The target is a helix-turn-helix transcriptional regulator from Dietzia, or possibly one domain of it.

Target sequence: MPISDHKFSPMELREREVVRRAIGTVVARLRKAAALSQVEVAEQANMSERELRRIEKGVGGTPLDRLWPLARAINSTPEEIVLEAQKLISADPELG

The binder is a 112-residue nanobody (VHH). Both chains are numbered sequentially, with no antibody numbering scheme.

Starting design: EVQLVESGGGLVQAGGSLRLSCVASGIDISGYRLAWYRQPPGNERDWVATINGDLTNYADSVKGRFTVSRDNAKNTLYLQMNSLEPEDTATYYCWDLLYDIWGQGTLVTVSS

Predicted structure:
Amino acid sequence: MPISDHKFSPMELREREVVRRAIGTVVARLRKAAALSQVEVAEQANMSERELRRIEKGVGGTPLDRLWPLARAINSTPEEIVLEAQKLISADPELG
Amino acid sequence: EVQLVESGGGLVQAGGSLRLSCVASGIDISGYRLAWYRQPPGNERDWVATINGDLTNYADSVKGRFTVSRDNAKNTLYLQMNSLEPEDTATYYCWDLLYDIWGQGTLVTVSS
């Protein structure tokens, strides 16, 4: 396999999808718990509403440097979002 | 099976203190993230405080007046509220993110 051809195995693709879903779930739950709209959070986190919707659905990844303002907007921290996402992943019977 | 039950709400005069309890069952709170939220009458729910392991975080409006803590032996989360103001009047809820479970709430009324 050429080094420049960074293909993921089926297991690695599955893992990326589960991680995105877990992060999106944590973000959505924290936002809804505080009764914040996607528009309000996106504006505070300096991102488009569409970008936030994709993050919450697990369709788009969260660039690491965007995590700080996003976490602040939903009354959380980057460390907490990652930790809670990992807890959701660990409870997923498909990944373990 | 996971349940959260708040208690300790009531009527208190401005400047007073009150301690709320949230008793958990079905989970061991020692390793879990739990949070307090409040909903003032006629307003949307606001975040108050979070405890995650030994780490705590507070909304600016309550810093220095409220303290969140837990008693692992009793599987109970506490919110100590000091220097209460009429603006603290709300129904207070505890919430678990992992299971997305809310308690039924306990009403705190702060009179002037």
């Amino acid at each position: 396999m050429p080094i420049s051809d960074h293909k993921f195995s089926p297991m690695e693709l599955r893992e990326r999808e589960v991680v995105r879903r877990a992060i999106g779930t944590v973000v959505a739950r924290l936002r809804k718990a505080a009764a914040l709209s996607q528009v309000e959070v996106a504006e505070q986190a300096n991102m488009s509403e569409r970008e936030l919707r994709r993050i919450e659905k697990g369709v788009g990844g969260t660039p690491l440097d965007r995590l700080w303002p996003l976490a602040r907007a939903i009354n959380s921290t980057p460390e907490e979002i990652v930790l809670e996402a990992q807890k959701l992943i660990s409870a997923d019977p498909e990944l373990g | 099976e996971v349940q959260l039950v708040e208690s300790g709400g009531g009527l208190v005069q401005a400047g007073g203190s009150l301690r709320l309890s949230c008793v958990a069952s079905g989970i061991d709170i020692s390793g879990y993230r739990l949070a307090w939220y409040r909903q003032p009458p006629g307003n949307e729910r606001d975040w108050v405080a979070t405890i995650n392991g030994d780490l705590t975080n507070y909304a600016d409006s309550v810093k220095g007046r409220f303290t969140v803590s837990r008693d692992n032996a009793k599987n109970t989360l506490y919110l100590q509220m000091n220097s209460l103001e009429p603006e603290d009047t709300a129904t207070y809820y505890c919430w678990d993110l992992l299971y997305d479970i809310w308690g039924q709430g306990t009403l705190v009324t702060v009179s002037s």

The site on the target spans a largely nonpolar helical stretch (V26, R29, L30, K32, A33, A34), a more charged one (E80, L83, E84, K87, L88), and loop residues A35, N75, S76 and T77.

All structures and binding outcomes here are computed predictions, with no affinity measurements behind them. Each design makes one change to the baseline, the best design so far.

## Design 1: T50I

What happens when the binder's T50, in CDR2, becomes isoleucine?

Prediction: Affinity is computed to be lower. T50 only grazes the target's E80, and I50 grazes N75 as well, while the binder's N52 loses its hydrogen bond to E80. A larger, nonpolar group may fit this polar corner poorly.

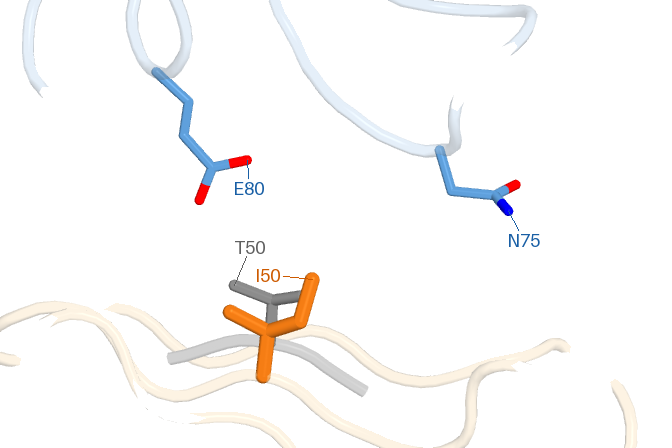
T50I near the target's N75 and E80, with the old side chain gray, the new one orange and target residues blue. Each close-up shows one of several predicted models, with close polar atoms joined by dashes; a bond that most other predictions lack is treated as absent in the text.

## Design 2: W95F

Can phenylalanine stand in for tryptophan in CDR3?

Prediction: W95F is predicted to bind worse. W95 lies against the target's R29, L30 and A33, whereas F95 keeps only A33. The binder's L97 trades V26 for R29, and its N52 loses the bond to E80. The smaller ring probably covers too little of the helix.

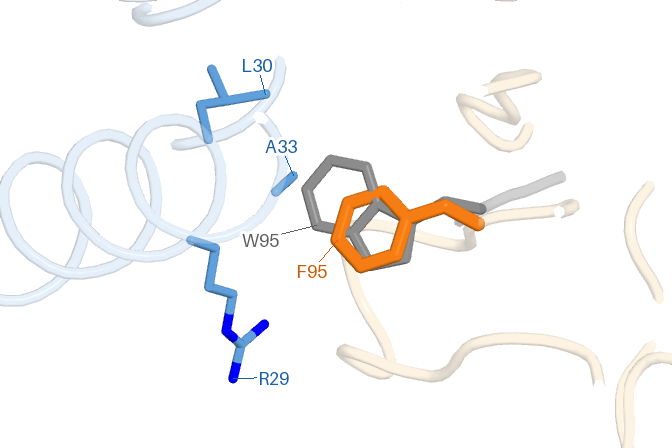
W95F with the target's R29, L30 and A33.

## Design 3: W95V

How does valine fare at the same position?

Prediction: The change is computed to be strongly unfavorable, and the complex cannot be modelled reliably. Valine is nonpolar but presumably far too short to span the target's R29, L30 and A33.

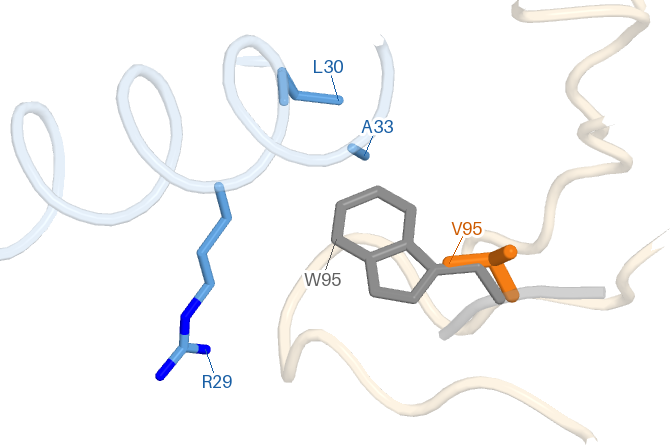
W95V, overlaid on the earlier pose, with the target's R29, L30 and A33.

## Design 4: L97S

What does serine do in place of CDR3's L97?

Prediction: L97S is predicted to destabilize the complex greatly. Leucine nestles against the target's V26, L30 and E84, with a backbone hydrogen bond to R29. No dependable pose emerges with serine, which likely leaves that nonpolar patch uncovered.

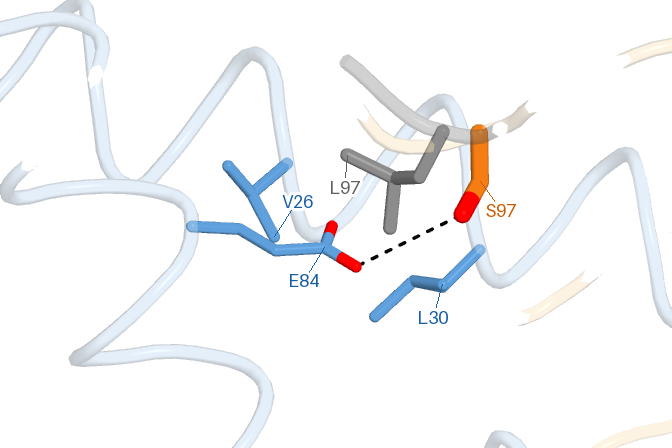
L97S with the target's V26, L30 and E84.

## Design 5: Y32I

What follows from replacing CDR1's Y32 with isoleucine?

Prediction: Y32I is predicted to bind better and joins the baseline. Both side chains merely brush the target's K87, and the binder's G31 loses its backbone hydrogen bond to that lysine. The contacts do not explain the gain.

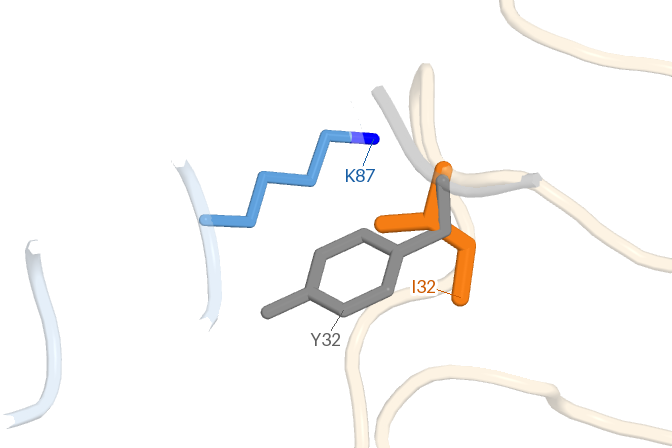
Y32I beside the target's K87.

## Design 6: D100S

How does the binder respond to serine at CDR3 position 100?

Prediction: Its predicted affinity is much lower. D100 rests against the target's R29 and forms a salt bridge with it, but S100 keeps only the packing. The binder's G31 regains its bond to K87, evidently too little to offset the lost charge pair.

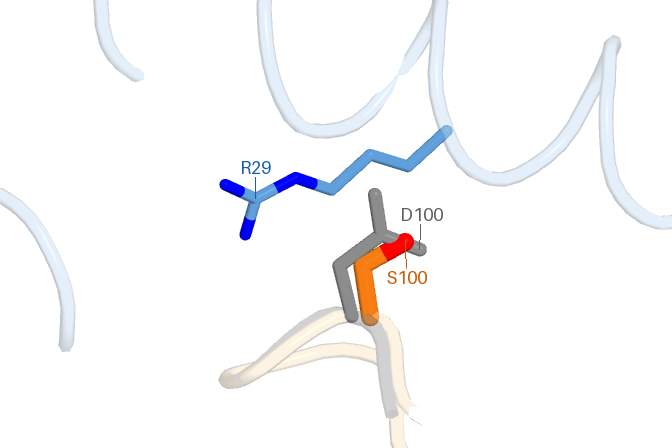
D100S beside the target's R29.

## Design 7: L97R

Does arginine suit position 97?

Prediction: L97R is computed to be highly unfavorable, leaving the binder's placement uncertain. Although the target's E84 is nearby, arginine would bring a long, charged side chain up against V26 and L30 and near the positive R29, a likely mismatch.

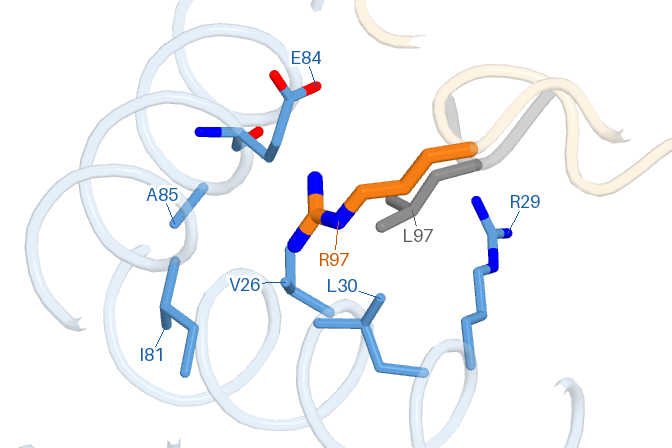
L97R, overlaid on the earlier pose, with the target's V26, R29, L30, I81, E84 and A85.

## Design 8: L97G

What if position 97 has no side chain?

Prediction: L97G is predicted to bind far worse, with no trustworthy pose. Glycine could still offer a backbone bond to the target's R29, so the missing packing against V26, L30 and E84, perhaps with added loop flexibility, is the likelier cause.

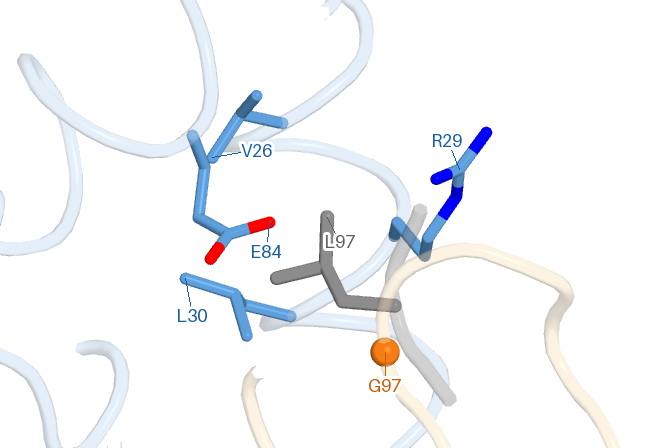
L97G with the target's V26, R29, L30 and E84.

## Design 9: D100G

What is the effect of glycine at position 100?

Prediction: D100G is predicted to destabilize the complex severely, and no reliable arrangement is found. Like serine, glycine cannot form a salt bridge with the target's R29, which again points to the charge.

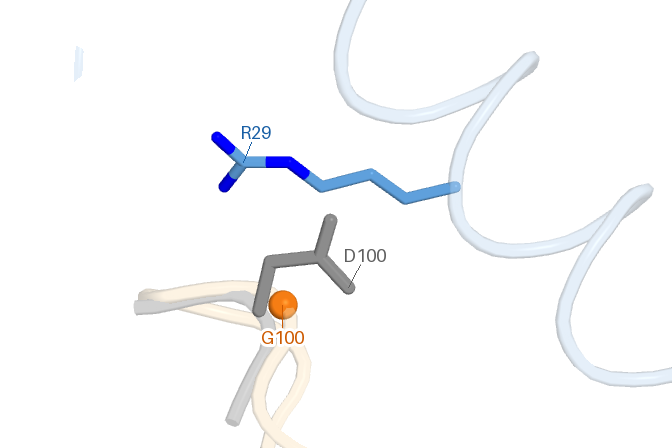
D100G beside the target's R29.

## Design 10: G31K

What comes of placing lysine at position 31 in CDR1?

Prediction: Predicted affinity is about the same, so the baseline keeps glycine. Either residue only skims the target's K87, suggesting that this position lies at the rim, with room to spare.

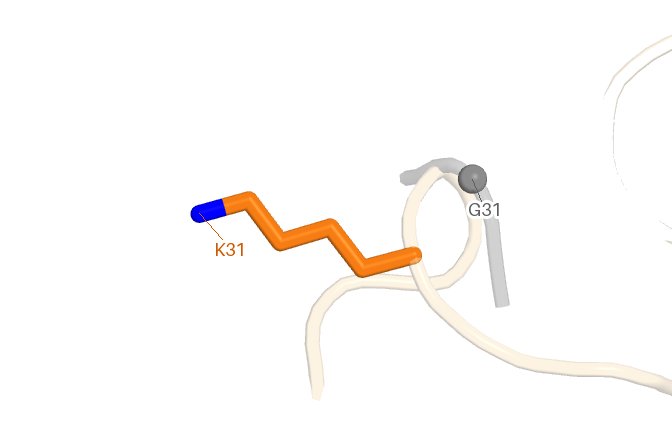
G31K, with no target residue close enough to be drawn.

## Design 11: N57R

How does arginine perform in place of CDR2's N57?

Prediction: Predicted affinity is higher, and N57R enters the baseline alongside Y32I. N57 has no lasting contact with the target. R57 hydrogen-bonds to the backbone of N75, lies along S76 and T77, and forms a salt bridge with E80. Its length and positively charged tip appear well matched to a polar loop beside an acid.

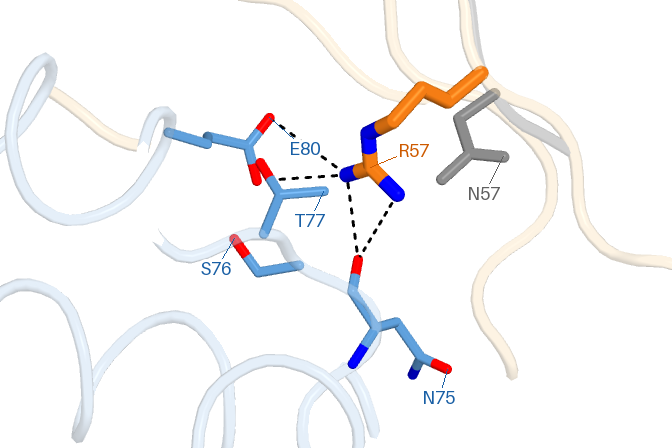
N57R with the target's N75, S76, T77 and E80.

## Design 12: R33D

What does reversing the charge of CDR1's R33 do?

Prediction: R33D is computed to be very unfavorable. R33 sits against the target's E80 and E84, forming a salt bridge with E80. Aspartate yields no credible pose, probably because it removes that pairing and faces both glutamates with a like charge.

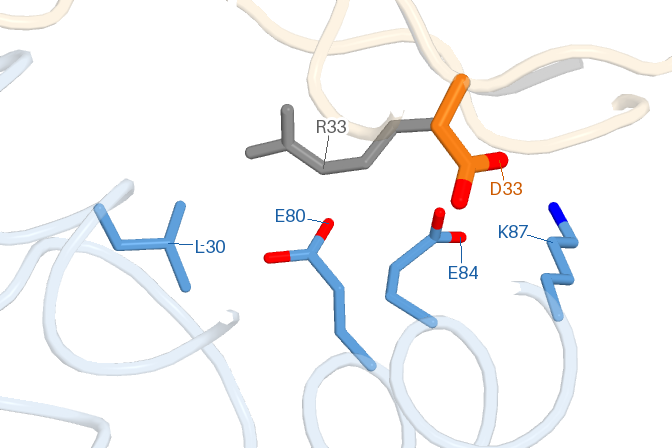
R33D, overlaid on the earlier pose, with the target's L30, E80, E84 and K87.

## Design 13: R57K

Is lysine interchangeable with arginine at position 57?

Prediction: R57K is predicted to bind worse. K57 only brushes the target's N75, S76 and T77, losing the backbone hydrogen bond and the E80 salt bridge, although the binder's N52 bonds to E80 again. Charge alone seems insufficient without arginine's reach and broad hydrogen-bonding tip.

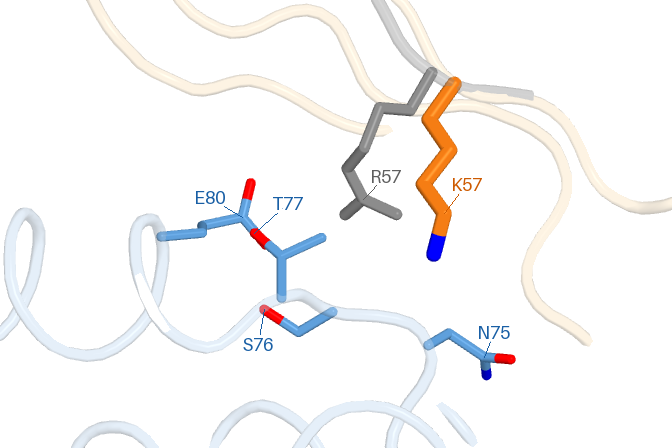
R57K with the target's N75, S76, T77 and E80.

## Design 14: W95E

What happens with glutamate at position 95?

Prediction: Predicted affinity is far lower, and the pose is unresolved. Glutamate might in principle pair with the target's R29, but it lacks the broad ring that covers L30 and A33, and burying a charge there is probably costly.

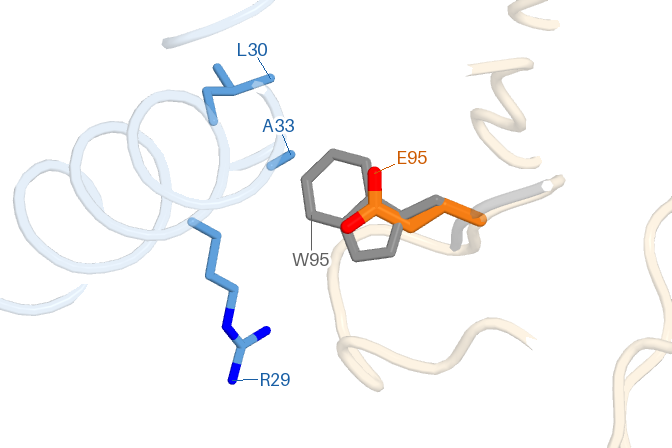
W95E, overlaid on the earlier pose, with the target's R29, L30 and A33.

## Design 15: R57S

How does serine compare with arginine at position 57?

Prediction: R57S is predicted to destabilize the complex. S57 seems too short to reach the target's loop or E80, and holds no consistent contact. Hydrogen bonds return from the binder's G31 to K87 and N52 to E80, apparently without making up the loss.

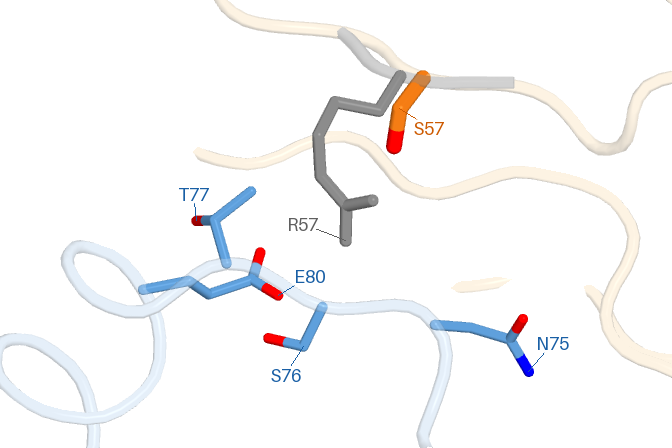
R57S with the target's N75, S76, T77 and E80.

## Design 16: L98V

What results from shortening CDR3's L98 to valine?

Prediction: L98V is computed to be roughly neutral, and the baseline retains leucine. V98 keeps the backbone hydrogen bond to the target's R29 and the packing against K87. Contact with L88 goes, as does the bond from the binder's N52 to E84, so neither looks essential.

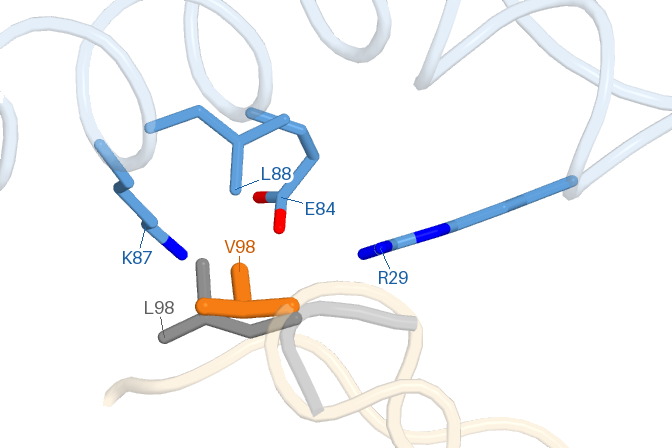
L98V with the target's R29, E84, K87 and L88.

## Design 17: L97T

What does threonine do at position 97?

Prediction: L97T is predicted to bind much worse. In this baseline, L97 presses against the target's V26, R29, L30 and E84. T97 preserves the backbone hydrogen bond to R29 but none of the packing, implying that the side chain carries this position.

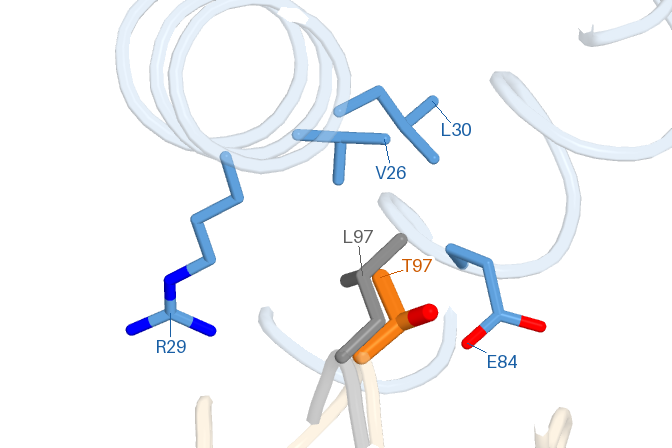
L97T with the target's V26, R29, L30 and E84.

## Design 18: L97I

Can leucine's isomer take its place at position 97?

Prediction: L97I is computed to be strongly unfavorable, with no well-defined pose. Isoleucine matches leucine in size and nonpolar character but branches closer to the backbone, so the fit among the target's V26, R29, L30 and E84 probably depends on shape.

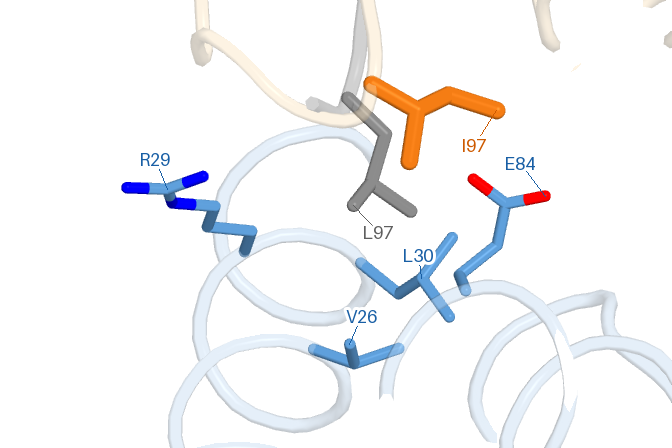
L97I, overlaid on the earlier pose, with the target's V26, R29, L30 and E84.

## The final design

The best design overall carries Y32I and N57R. It is predicted to bind far better than the starting design, and its interface is modelled with confidence.

Final sequence: EVQLVESGGGLVQAGGSLRLSCVASGIDISGIRLAWYRQPPGNERDWVATINGDLTRYADSVKGRFTVSRDNAKNTLYLQMNSLEPEDTATYYCWDLLYDIWGQGTLVTVSS

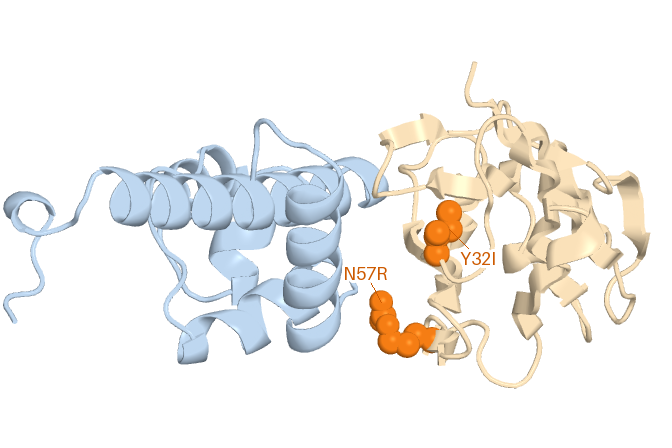
The whole final complex, with the target pale blue, the binder pale orange and the side chains that differ from the start as orange spheres.

## What this target wants

The predictions favor a closely fitted nonpolar core in CDR3: a broad tryptophan at binder position 95 over the target's R29, L30 and A33, and leucine at 97 against V26, L30 and E84. Around it they favor complementary charges, with the binder's D100 paired to R29, its R33 to E80, and its R57 reaching both E80 and the loop from N75 to T77.

Isoleucine is favored over tyrosine at binder position 32, for unclear reasons, while 31 and 98 tolerate the changes tried. The framework's Y37, E44, R45, W47 and W102 also contact the target, but their importance is untested.

The predictions argue against smaller or charged residues at binder position 95, even close substitutes for leucine at 97, removing the acid at 100, placing one at 33, lysine or serine instead of arginine at 57, and isoleucine at 50.